Scientist: The target is a DUF3263 domain-containing protein from Actinomycetes: MDTSEPDGGLSGRDRRMLDFERQWWRYAGAKEQAIRDLFGMTATHYYQVLNALLDSPAALAADPVTVRRLRRLRDARQRPRPARPA

The starting antibody Fv, numbered sequentially along each chain, is: VH: QVQLQQSGPRLVRPSQTLSLTCAISGDSSSITSGMWSWIRQSPSRGLEWLGRTIYRSYRRDDYAVSVKSRITVNPDTSRNQFTLQLNSVTPEDTALYYCARALLTYDGDGFYFDYWGQGTLVTVSS VL: QSALTQPASVSGSPGQSITISCTGTSSDVADDDYVSWYQQHPDKAPKVLLYEDSKRASGVSSRFSGSKSGNTASLTISGLQAEDQADYHCSSEGVNFEIVFGGGTKLTVL

In silico complex, binder last:
């Protein structure tokens, strides 16, 4: 069976997602509407695809500045935060 | 059910600005409900997409690299229309200009142009 | 730069089937990008026939069908009729959200 998975390549959508993420977005709701308009996706689906894309070596090679920035933001959201007093 | 009606001059001199207007009408037609493009056609280049505007809770404009330094596409919600401005025209900008609506569905069906204006033949010459 | 290559002309006789190809020739047009097809009669604006490679727009005859294999999309017109004589254009979206059209194919019905 010939499986031609694009391990080292980016899809057209992948490339458009990286281009889209170069833009500054002030408001999350506006970004989520644009995601629907430009990709036909829910925000949840879009970020699942984007998160997987960020781990791709092809994405890093294609746009290292954007990919490194987005990886830092993802990693910062995963850090433990101090508990707040009740 | 959506109609796109174009207007603007048919003769423009070199170095001037080409300005065209596309008025949107019909049921459920609003500048804030679509993705609005300008496309031109010439014998030497065929159909050539120039740019678009999307004006909703955000604004995004995308332009073809070939004209990016000279083009602006502007929405006008008060008149339910959008305009093309193409600066510093030359005879190579002579073409039949169309406005068009692009549509994308929730299923990610991609872009396609479902409604087109009637076309405006613009000649750029002295 | 991305480009879509179509044959300049094709011809067929009434009742035959013909196929028009549309091939991406650049790394900027991926093989998974959707293609749409437009029919244009003389002195008329283009009219969408197919989108998403193979889905017919509303009111389009089932004689028009589409497929895509790799970076080549195909429009097939079966049961060719005189009114099918027109120009046919393919289109796809590029990596920078730039829309690209093929050069167009003139179909002659003999």
């Amino acid at each position: 069976m010939d499986t031609s998975e694009p391990d080292g390549g980016l899809s057209g959508r992948d490339r458009r997602m990286l281009d889209f993420e170069r833009q500054w977005w002030r408001y999350a709701g506006a970004k989520e509407q644009a995601i629907r308009d430009l990709f036909g996706m829910t925000a949840t689906h879009y970020y699942q695809v984007l998160n997987a894309l960020l781990d791709s070596p092809a994405a890093l090679a294609a746009d290292p500045v954007t990919v490194r920035r987005l990886r830092r933001l993802r990693d910062a959201r995963q850090r433990p935060r101090p508990a707040r007093p009740a | 059910q959506v109609q796109l009606q174009q207007s603007g001059p048919r003769l423009v001199r070199p170095s001037q600005t080409l300005s065209l207007t596309c008025a949107i009408s019909g049921d459920s037609s609003s500048i804030t409900s679509g993705m609005w493009s300008w496309i031109r056609q010439s014998p030497s280049r065929g159909l050539e997409w120039l740019g678009r505007t999307i004006y909703r809770s955000y604004r995004r404009d995308d332009y073809a690299v070939s004209v990016k330094s000279r083009i602006t596409v502007n929405p006008d919600t008060s008149r339910n229309q959008f305009t093309l401005q193409l600066n510093s025209v030359t005879p190579e900008d002579t073409a039949l200009y169309y406005c068009a609506r692009a549509l994308l569905t929730y299923d990610g069906d991609g872009f396609y142009f479902d409604y087109w204006g009637q076309g405006t033949l613009v000649t750029v010459s002295s | 730069q991305s480009a879509l290559t179509q044959p300049a002309s094709v011809s067929g006789s009434p009742g035959q089937s013909i196929t028009i190809s549309c091939t991406g020739t650049s790394s900027d047009v991926a093989d998974d990008d959707y293609v749409s097809w437009y029919q244009q009669h003389p002195d008329k604006a283009p009219k969408v026939l197919l989108y998403e490679d193979s889905k017919r727009a509303s009111g389009v005859s089932s004689r028009f069908s589409g497929s895509k294999s790799g970076n080549t999309a195909s429009l097939t017109i079966s049961g060719l009729q005189a009114e099918d004589q027109a120009d046919y254009h393919c289109s796809s979206e590029g990596v920078n959200f730039e829309i690209v059209f093929g050069g167009g194919t003139k179909l002659t019905v003999l």

Colleague: Every structure and outcome here is a computed prediction, with no experiment to confirm it.

Scientist: What happens in the first round, with heavy isoleucine 54 to tyrosine?

Colleague: Heavy Ile54, in CDR-H2, only grazes target Asp37 and Leu38. Predicted binding is about the same, so the starting design remains our reference. The antibody adopts a different pose, however, with the tyrosine hydrogen-bonding to target Asp63 and lying against Pro64 and Val65.

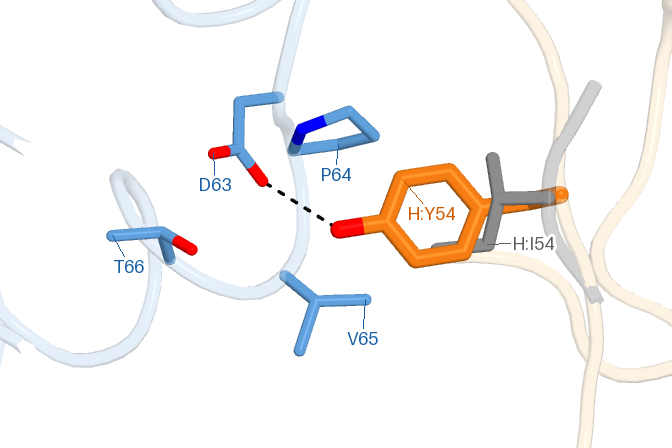
Heavy isoleucine 54 (gray) to tyrosine (orange), with the old binder overlaid on the new pose and target Asp63, Pro64, Val65 and Thr66 in blue. Only one of the repeated predictions is pictured each time, with dashes for its possible hydrogen bonds; the text follows the consensus of the predictions, so the two can differ.

Scientist: And heavy tyrosine 58 to asparagine?

Colleague: This CDR-H2 tyrosine rests against target Trp25, Gln33, Ala34 and Asp37, and hydrogen-bonds to Asp37. The variant is predicted to bind more weakly. No reliable pose emerges, but asparagine is probably too small to replace the ring.

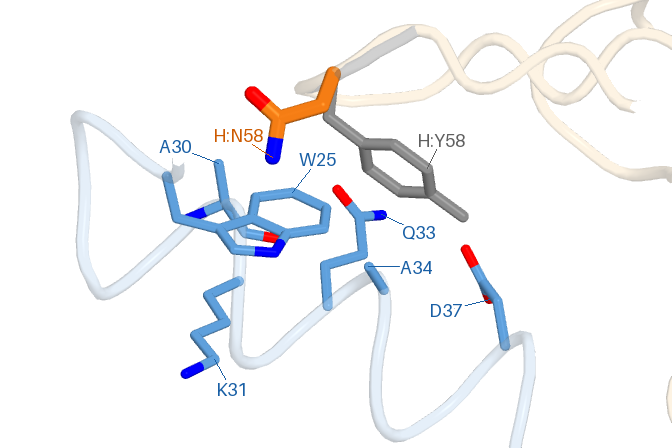
Heavy tyrosine 58 to asparagine, overlaid on the earlier pose near target Trp25, Gln33, Ala34 and Asp37.

Scientist: What about heavy tyrosine 106 to aspartate?

Colleague: Heavy Tyr106, in CDR-H3, has no consistent target contact. Predicted binding hardly moves, presumably because aspartate has none either.

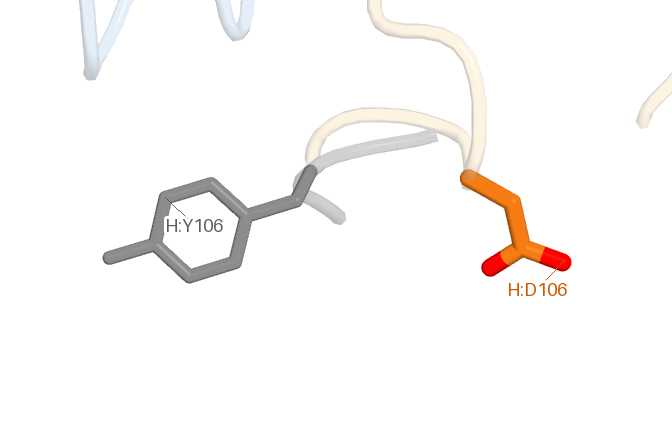
Heavy tyrosine 106 to aspartate, with no target residue close enough to show.

Scientist: And heavy aspartate 109 to tyrosine?

Colleague: This CDR-H3 aspartate also lacks a consistent contact. The variant is predicted to bind more tightly and becomes the reference. The tyrosine lies against target Arg13 and hydrogen-bonds to it, which likely explains the gain. Heavy Ile54 also settles against target Leu38.

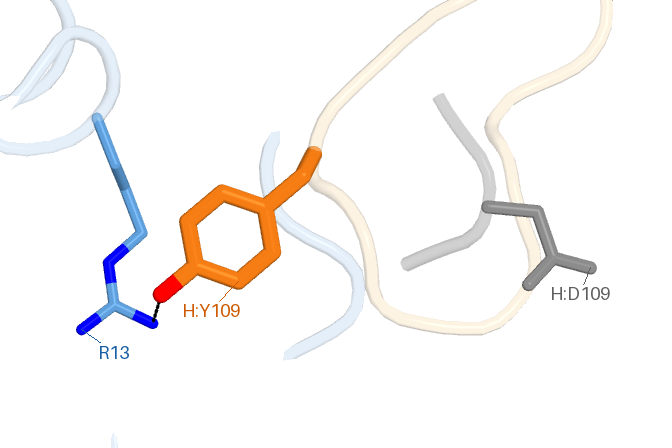
Heavy aspartate 109 to tyrosine, beside target Arg13.

Scientist: How does light glycine 94 to leucine fare?

Colleague: Light Gly94, in CDR-L3, hydrogen-bonds through its backbone to target Arg16. With leucine the antibody is predicted to bind more tightly, so the substitution carries forward. That bond persists and no contact is added, while heavy Met35 and Arg56 lose packing against target Asp37, and heavy Ile54 against target Leu38. The contacts don't explain the gain; perhaps replacing glycine steadies the loop.

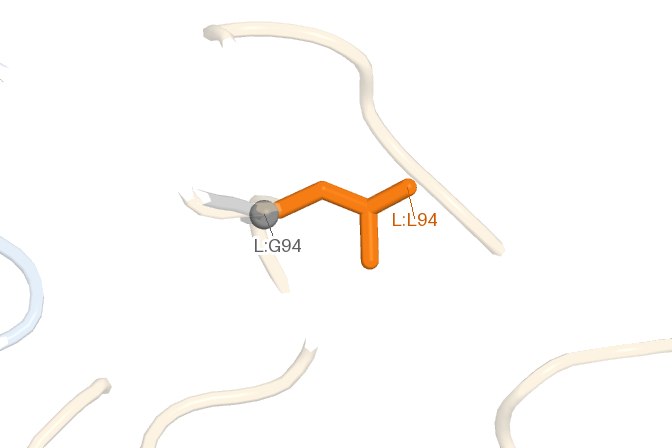
Light glycine 94 to leucine, with no target residue close enough to show.

Scientist: What about heavy tyrosine 58 to leucine?

Colleague: In the reference, the ring meets target Trp25, Gln33 and Ala34, with a hydrogen bond to Asp37. This variant is predicted to bind far more weakly. The pose changes, placing leucine against target Arg15 and Ala62. Together with the asparagine result, this suggests the site needs a broad ring with a polar tip.

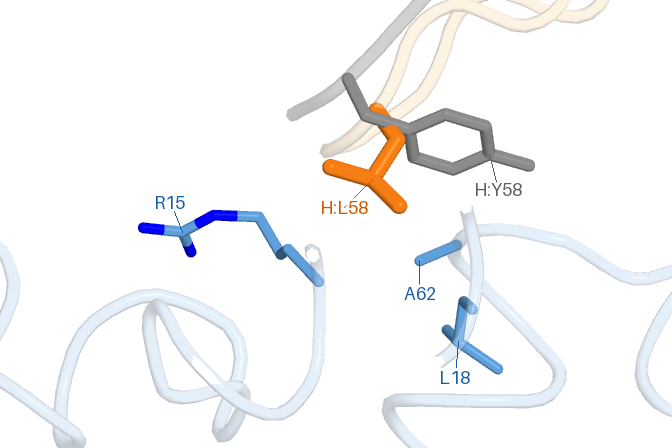
Heavy tyrosine 58 to leucine, in the new pose near target Arg15, Leu18 and Ala62.

Scientist: And light glutamate 93 to isoleucine?

Colleague: This CDR-L3 glutamate lies along target Arg16 and forms a salt bridge with it. The isoleucine version is predicted to bind more tightly and is the new reference. It keeps the packing without the bridge. Heavy Met35 and Tyr58 regain packing against target Asp37, and the heavy Asp107 backbone bonds to target Arg13. Meanwhile, hydrogen bonds from heavy Ser57 to target Gln33 and heavy Tyr109 to target Arg13 disappear. Packing may matter more than charge at this position.

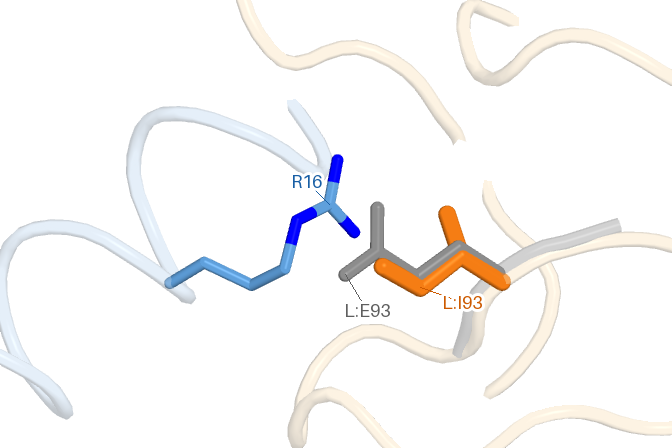
Light glutamate 93 to isoleucine, beside target Arg16.

Scientist: What does light aspartate 33 to leucine do?

Colleague: Light Asp33, in CDR-L1, forms a salt bridge with that same target Arg16. The variant is predicted to bind more weakly. Leucine finds no lasting contact, so here the charge pair seems to be lost with nothing in return.

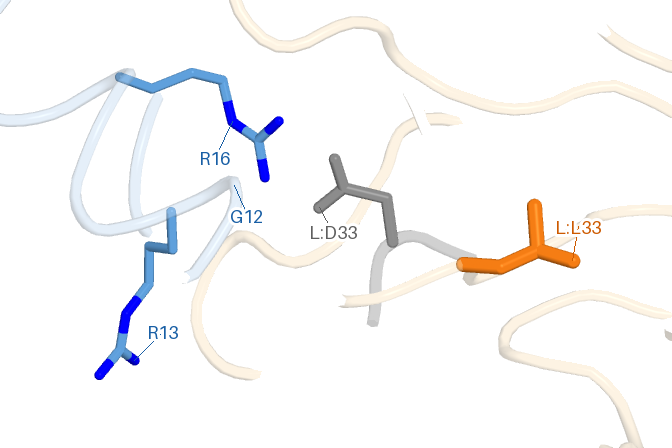
Light aspartate 33 to leucine, near target Gly12, Arg13 and Arg16.

Scientist: And heavy arginine 56 to tyrosine?

Colleague: Heavy Arg56, in CDR-H2, leans on target Gln33 and forms a salt bridge with Asp37. With tyrosine, the antibody is predicted to bind more weakly. The ring touches both residues but is uncharged, making the missing bridge the likely cause.

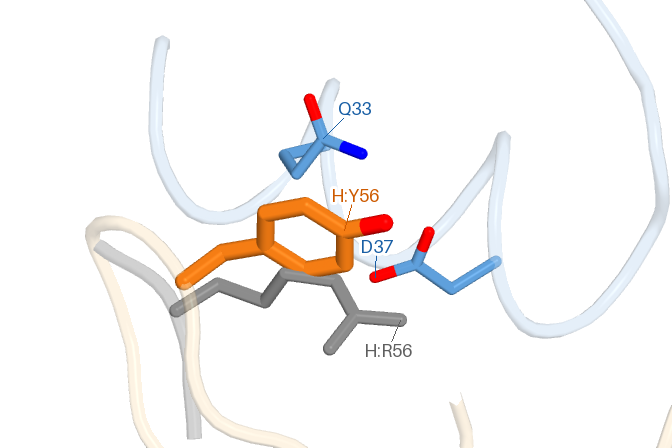
Heavy arginine 56 to tyrosine, beside target Gln33 and Asp37.

Scientist: What about heavy arginine 56 to lysine?

Colleague: The arginine again starts with its contacts to target Gln33 and Asp37. Predicted binding is about equal, and the reference keeps arginine. Lysine touches both and preserves the bridge, supporting a role for positive charge. Heavy Met35 does lose contact with target Asp37, and heavy Gly108 its backbone bond to target Arg16.

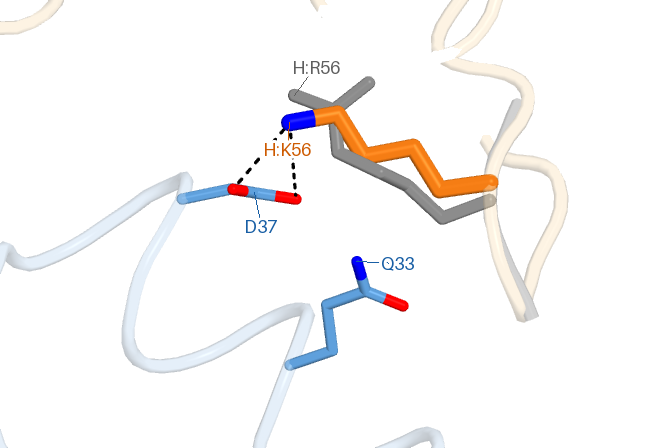
Heavy arginine 56 to lysine, beside target Gln33 and Asp37.

Scientist: How does the round with heavy leucine 104 to glycine go?

Colleague: This CDR-H3 leucine sits against target Leu38 and Phe39. The variant is predicted to bind about as tightly, so the reference stands. Glycine merely brushes target Asp37, and heavy Tyr58 loses its packing there. A new backbone bond between heavy Asp107 and target Phe39 may compensate.

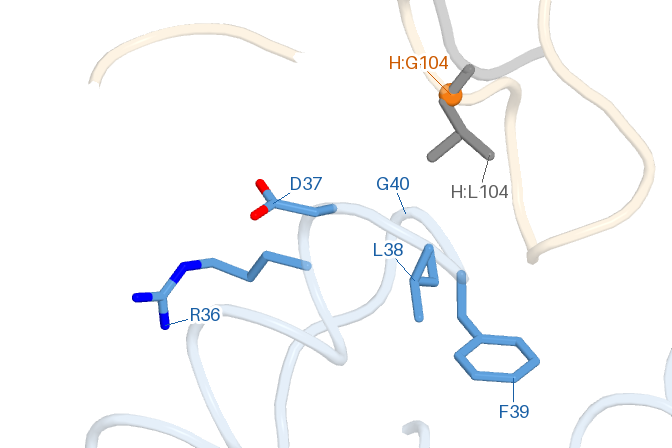
Heavy leucine 104 to glycine, alongside target Arg36 through Gly40.

Scientist: And heavy isoleucine 54 to histidine?

Colleague: The isoleucine makes only glancing contact with target Asp37 and Leu38. The histidine variant is predicted to bind more weakly. It presses against target Asp37, while heavy Tyr58 loses packing there and heavy Phe111 loses target Leu38. A ring may crowd its neighbors in this pose, which could also be why tyrosine here gives a different one.

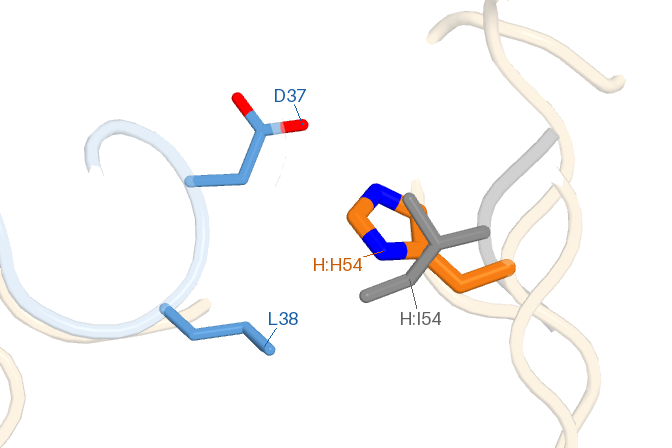
Heavy isoleucine 54 to histidine, beside target Asp37 and Leu38.

Scientist: What about light isoleucine 93 to tyrosine?

Colleague: Light Ile93 rests against target Arg16. Predicted binding is similar, so isoleucine stays. Tyrosine covers the same arginine, suggesting either uncharged side chain can serve. Heavy-chain contacts shift both ways: for example, Ile54 gains packing against target Leu38 as Phe111 loses it.

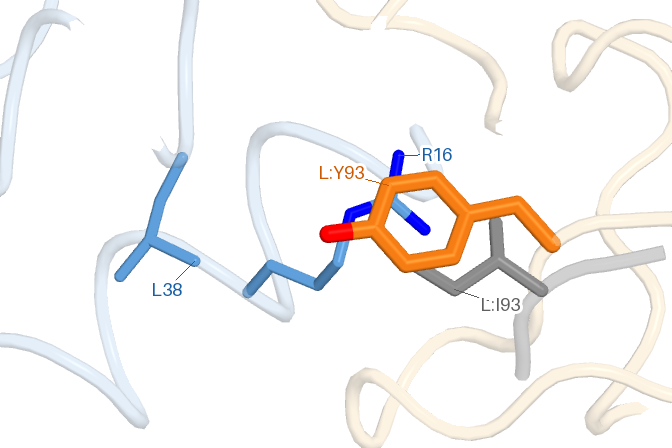
Light isoleucine 93 to tyrosine, near target Arg16 and Leu38.

Scientist: And light phenylalanine 97 to lysine?

Colleague: This CDR-L3 ring nestles among target Arg16, Asp19, Phe20, Leu38 and Phe39. The variant is predicted to bind more weakly. Lysine still touches target Arg16 and adds a salt bridge to Asp19, but that apparently cannot repay the lost hydrophobic contact with Phe20, Leu38 and Phe39.

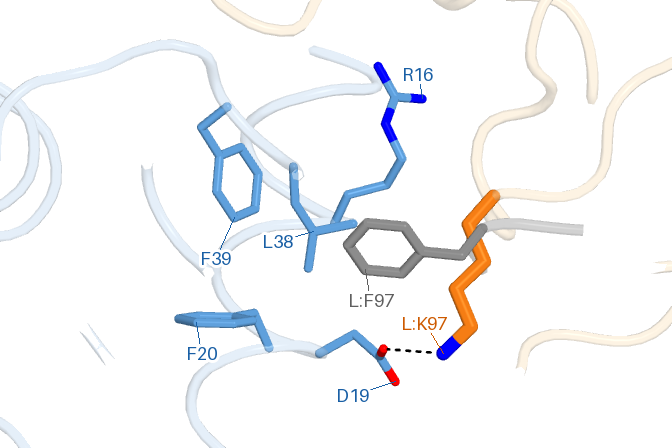
Light phenylalanine 97 to lysine, among target Arg16, Asp19, Phe20, Leu38 and Phe39.

Scientist: What does light alanine 30 to glycine do?

Colleague: Light Ala30, in CDR-L1, just skims target Gly12. Predicted binding is essentially unchanged, and alanine stays. Glycine makes no consistent contact, but there seems little to lose.

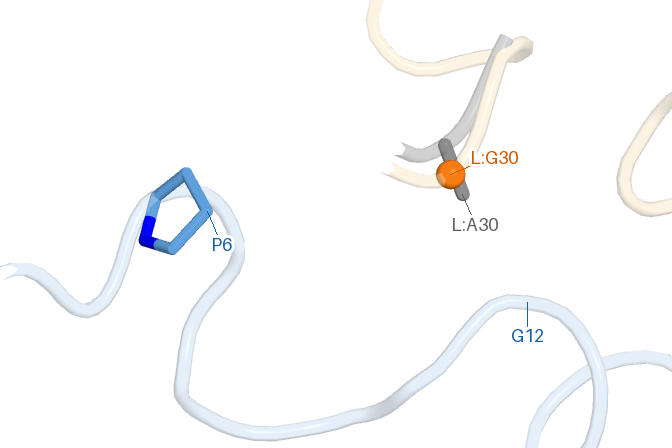
Light alanine 30 to glycine, near target Pro6 and Gly12.

Scientist: And heavy glycine 108 to histidine?

Colleague: The backbone of this CDR-H3 glycine hydrogen-bonds to target Arg16 and to the backbone of Phe39. The variant is predicted to bind comparably and isn't kept. Histidine holds neither bond, and heavy Met35 and Asp107 lose contacts too. New hydrogen bonds from heavy Ser57 to target Gln33, plus heavy Leu104 meeting target Asp37, may offset that.

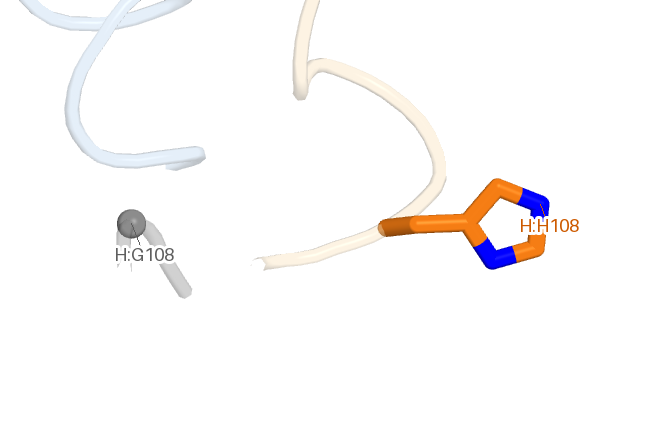
Heavy glycine 108 to histidine, with no target residue close enough to show.

Scientist: What about heavy leucine 104 to lysine?

Colleague: The leucine contacts target Leu38 and Phe39. Predicted binding stays roughly level, leaving the reference in place. Lysine lies against target Arg36, Asp37 and Gly40 instead. Heavy Ser57 and Tyr109 regain hydrogen bonds, while heavy Tyr58 loses packing against target Asp37. With glycine also tolerated, this position seems permissive.

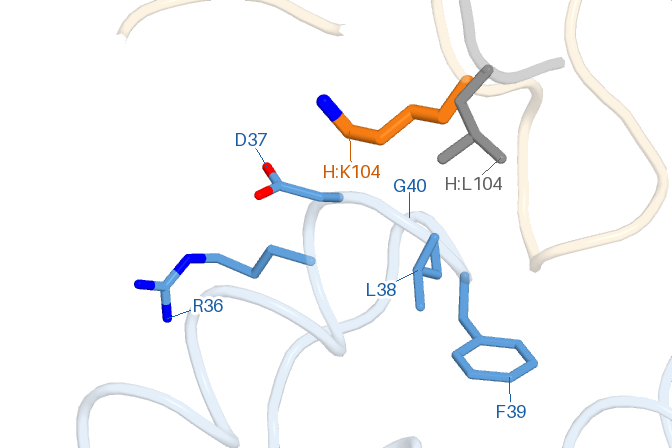
Heavy leucine 104 to lysine, alongside target Arg36 through Gly40.

Scientist: And heavy serine 57 to threonine?

Colleague: In the reference, this CDR-H2 serine scarcely reaches target Ala30 and Gln33. The variant is predicted to bind about as tightly, so serine stays. Threonine packs against target Gln33 and hydrogen-bonds to it through backbone and side chain. The contacts don't explain why no gain follows.

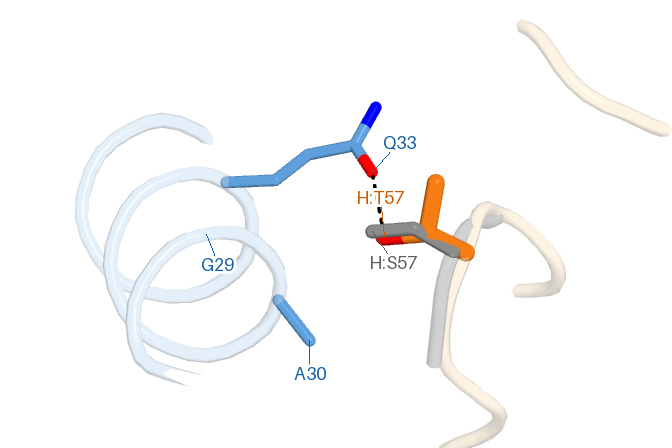
Heavy serine 57 to threonine, near target Gly29, Ala30 and Gln33.

Scientist: Which design comes out best overall?

Colleague: The one combining heavy aspartate 109 to tyrosine, light glycine 94 to leucine and light glutamate 93 to isoleucine. It is predicted to bind far more tightly than the start, with a confidently modelled interface.

Its sequence is: VH: QVQLQQSGPRLVRPSQTLSLTCAISGDSSSITSGMWSWIRQSPSRGLEWLGRTIYRSYRRDDYAVSVKSRITVNPDTSRNQFTLQLNSVTPEDTALYYCARALLTYDGYGFYFDYWGQGTLVTVSS VL: QSALTQPASVSGSPGQSITISCTGTSSDVADDDYVSWYQQHPDKAPKVLLYEDSKRASGVSSRFSGSKSGNTASLTISGLQAEDQADYHCSSILVNFEIVFGGGTKLTVL

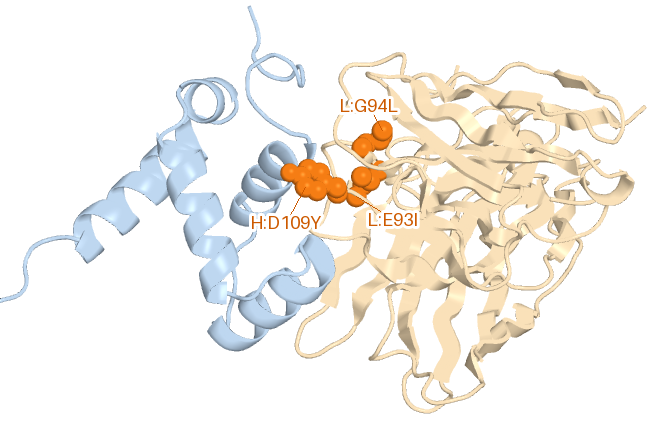
The final complex, with the target pale blue, the binder pale orange and side chains that differ from the start as orange spheres.

Scientist: So what does this target want from a binder?

Colleague: The predictions favor two aromatic anchors: heavy Tyr58 against target Trp25, Gln33, Ala34 and Asp37, and light Phe97 on the hydrophobic patch of target Phe20, Leu38 and Phe39. They also favor two charge pairs: arginine or lysine at heavy 56 for target Asp37, and aspartate at light 33 for target Arg16.

Around those, they prefer tyrosine at heavy 109 against target Arg13, isoleucine or tyrosine at light 93 along target Arg16, and leucine over glycine at light 94. Heavy 57, 104, 106 and 108 and light 30 tolerate the substitutions tried. The predictions argue against replacing the anchor rings with nonaromatic side chains, neutralizing either charge pair, or placing histidine at heavy 54.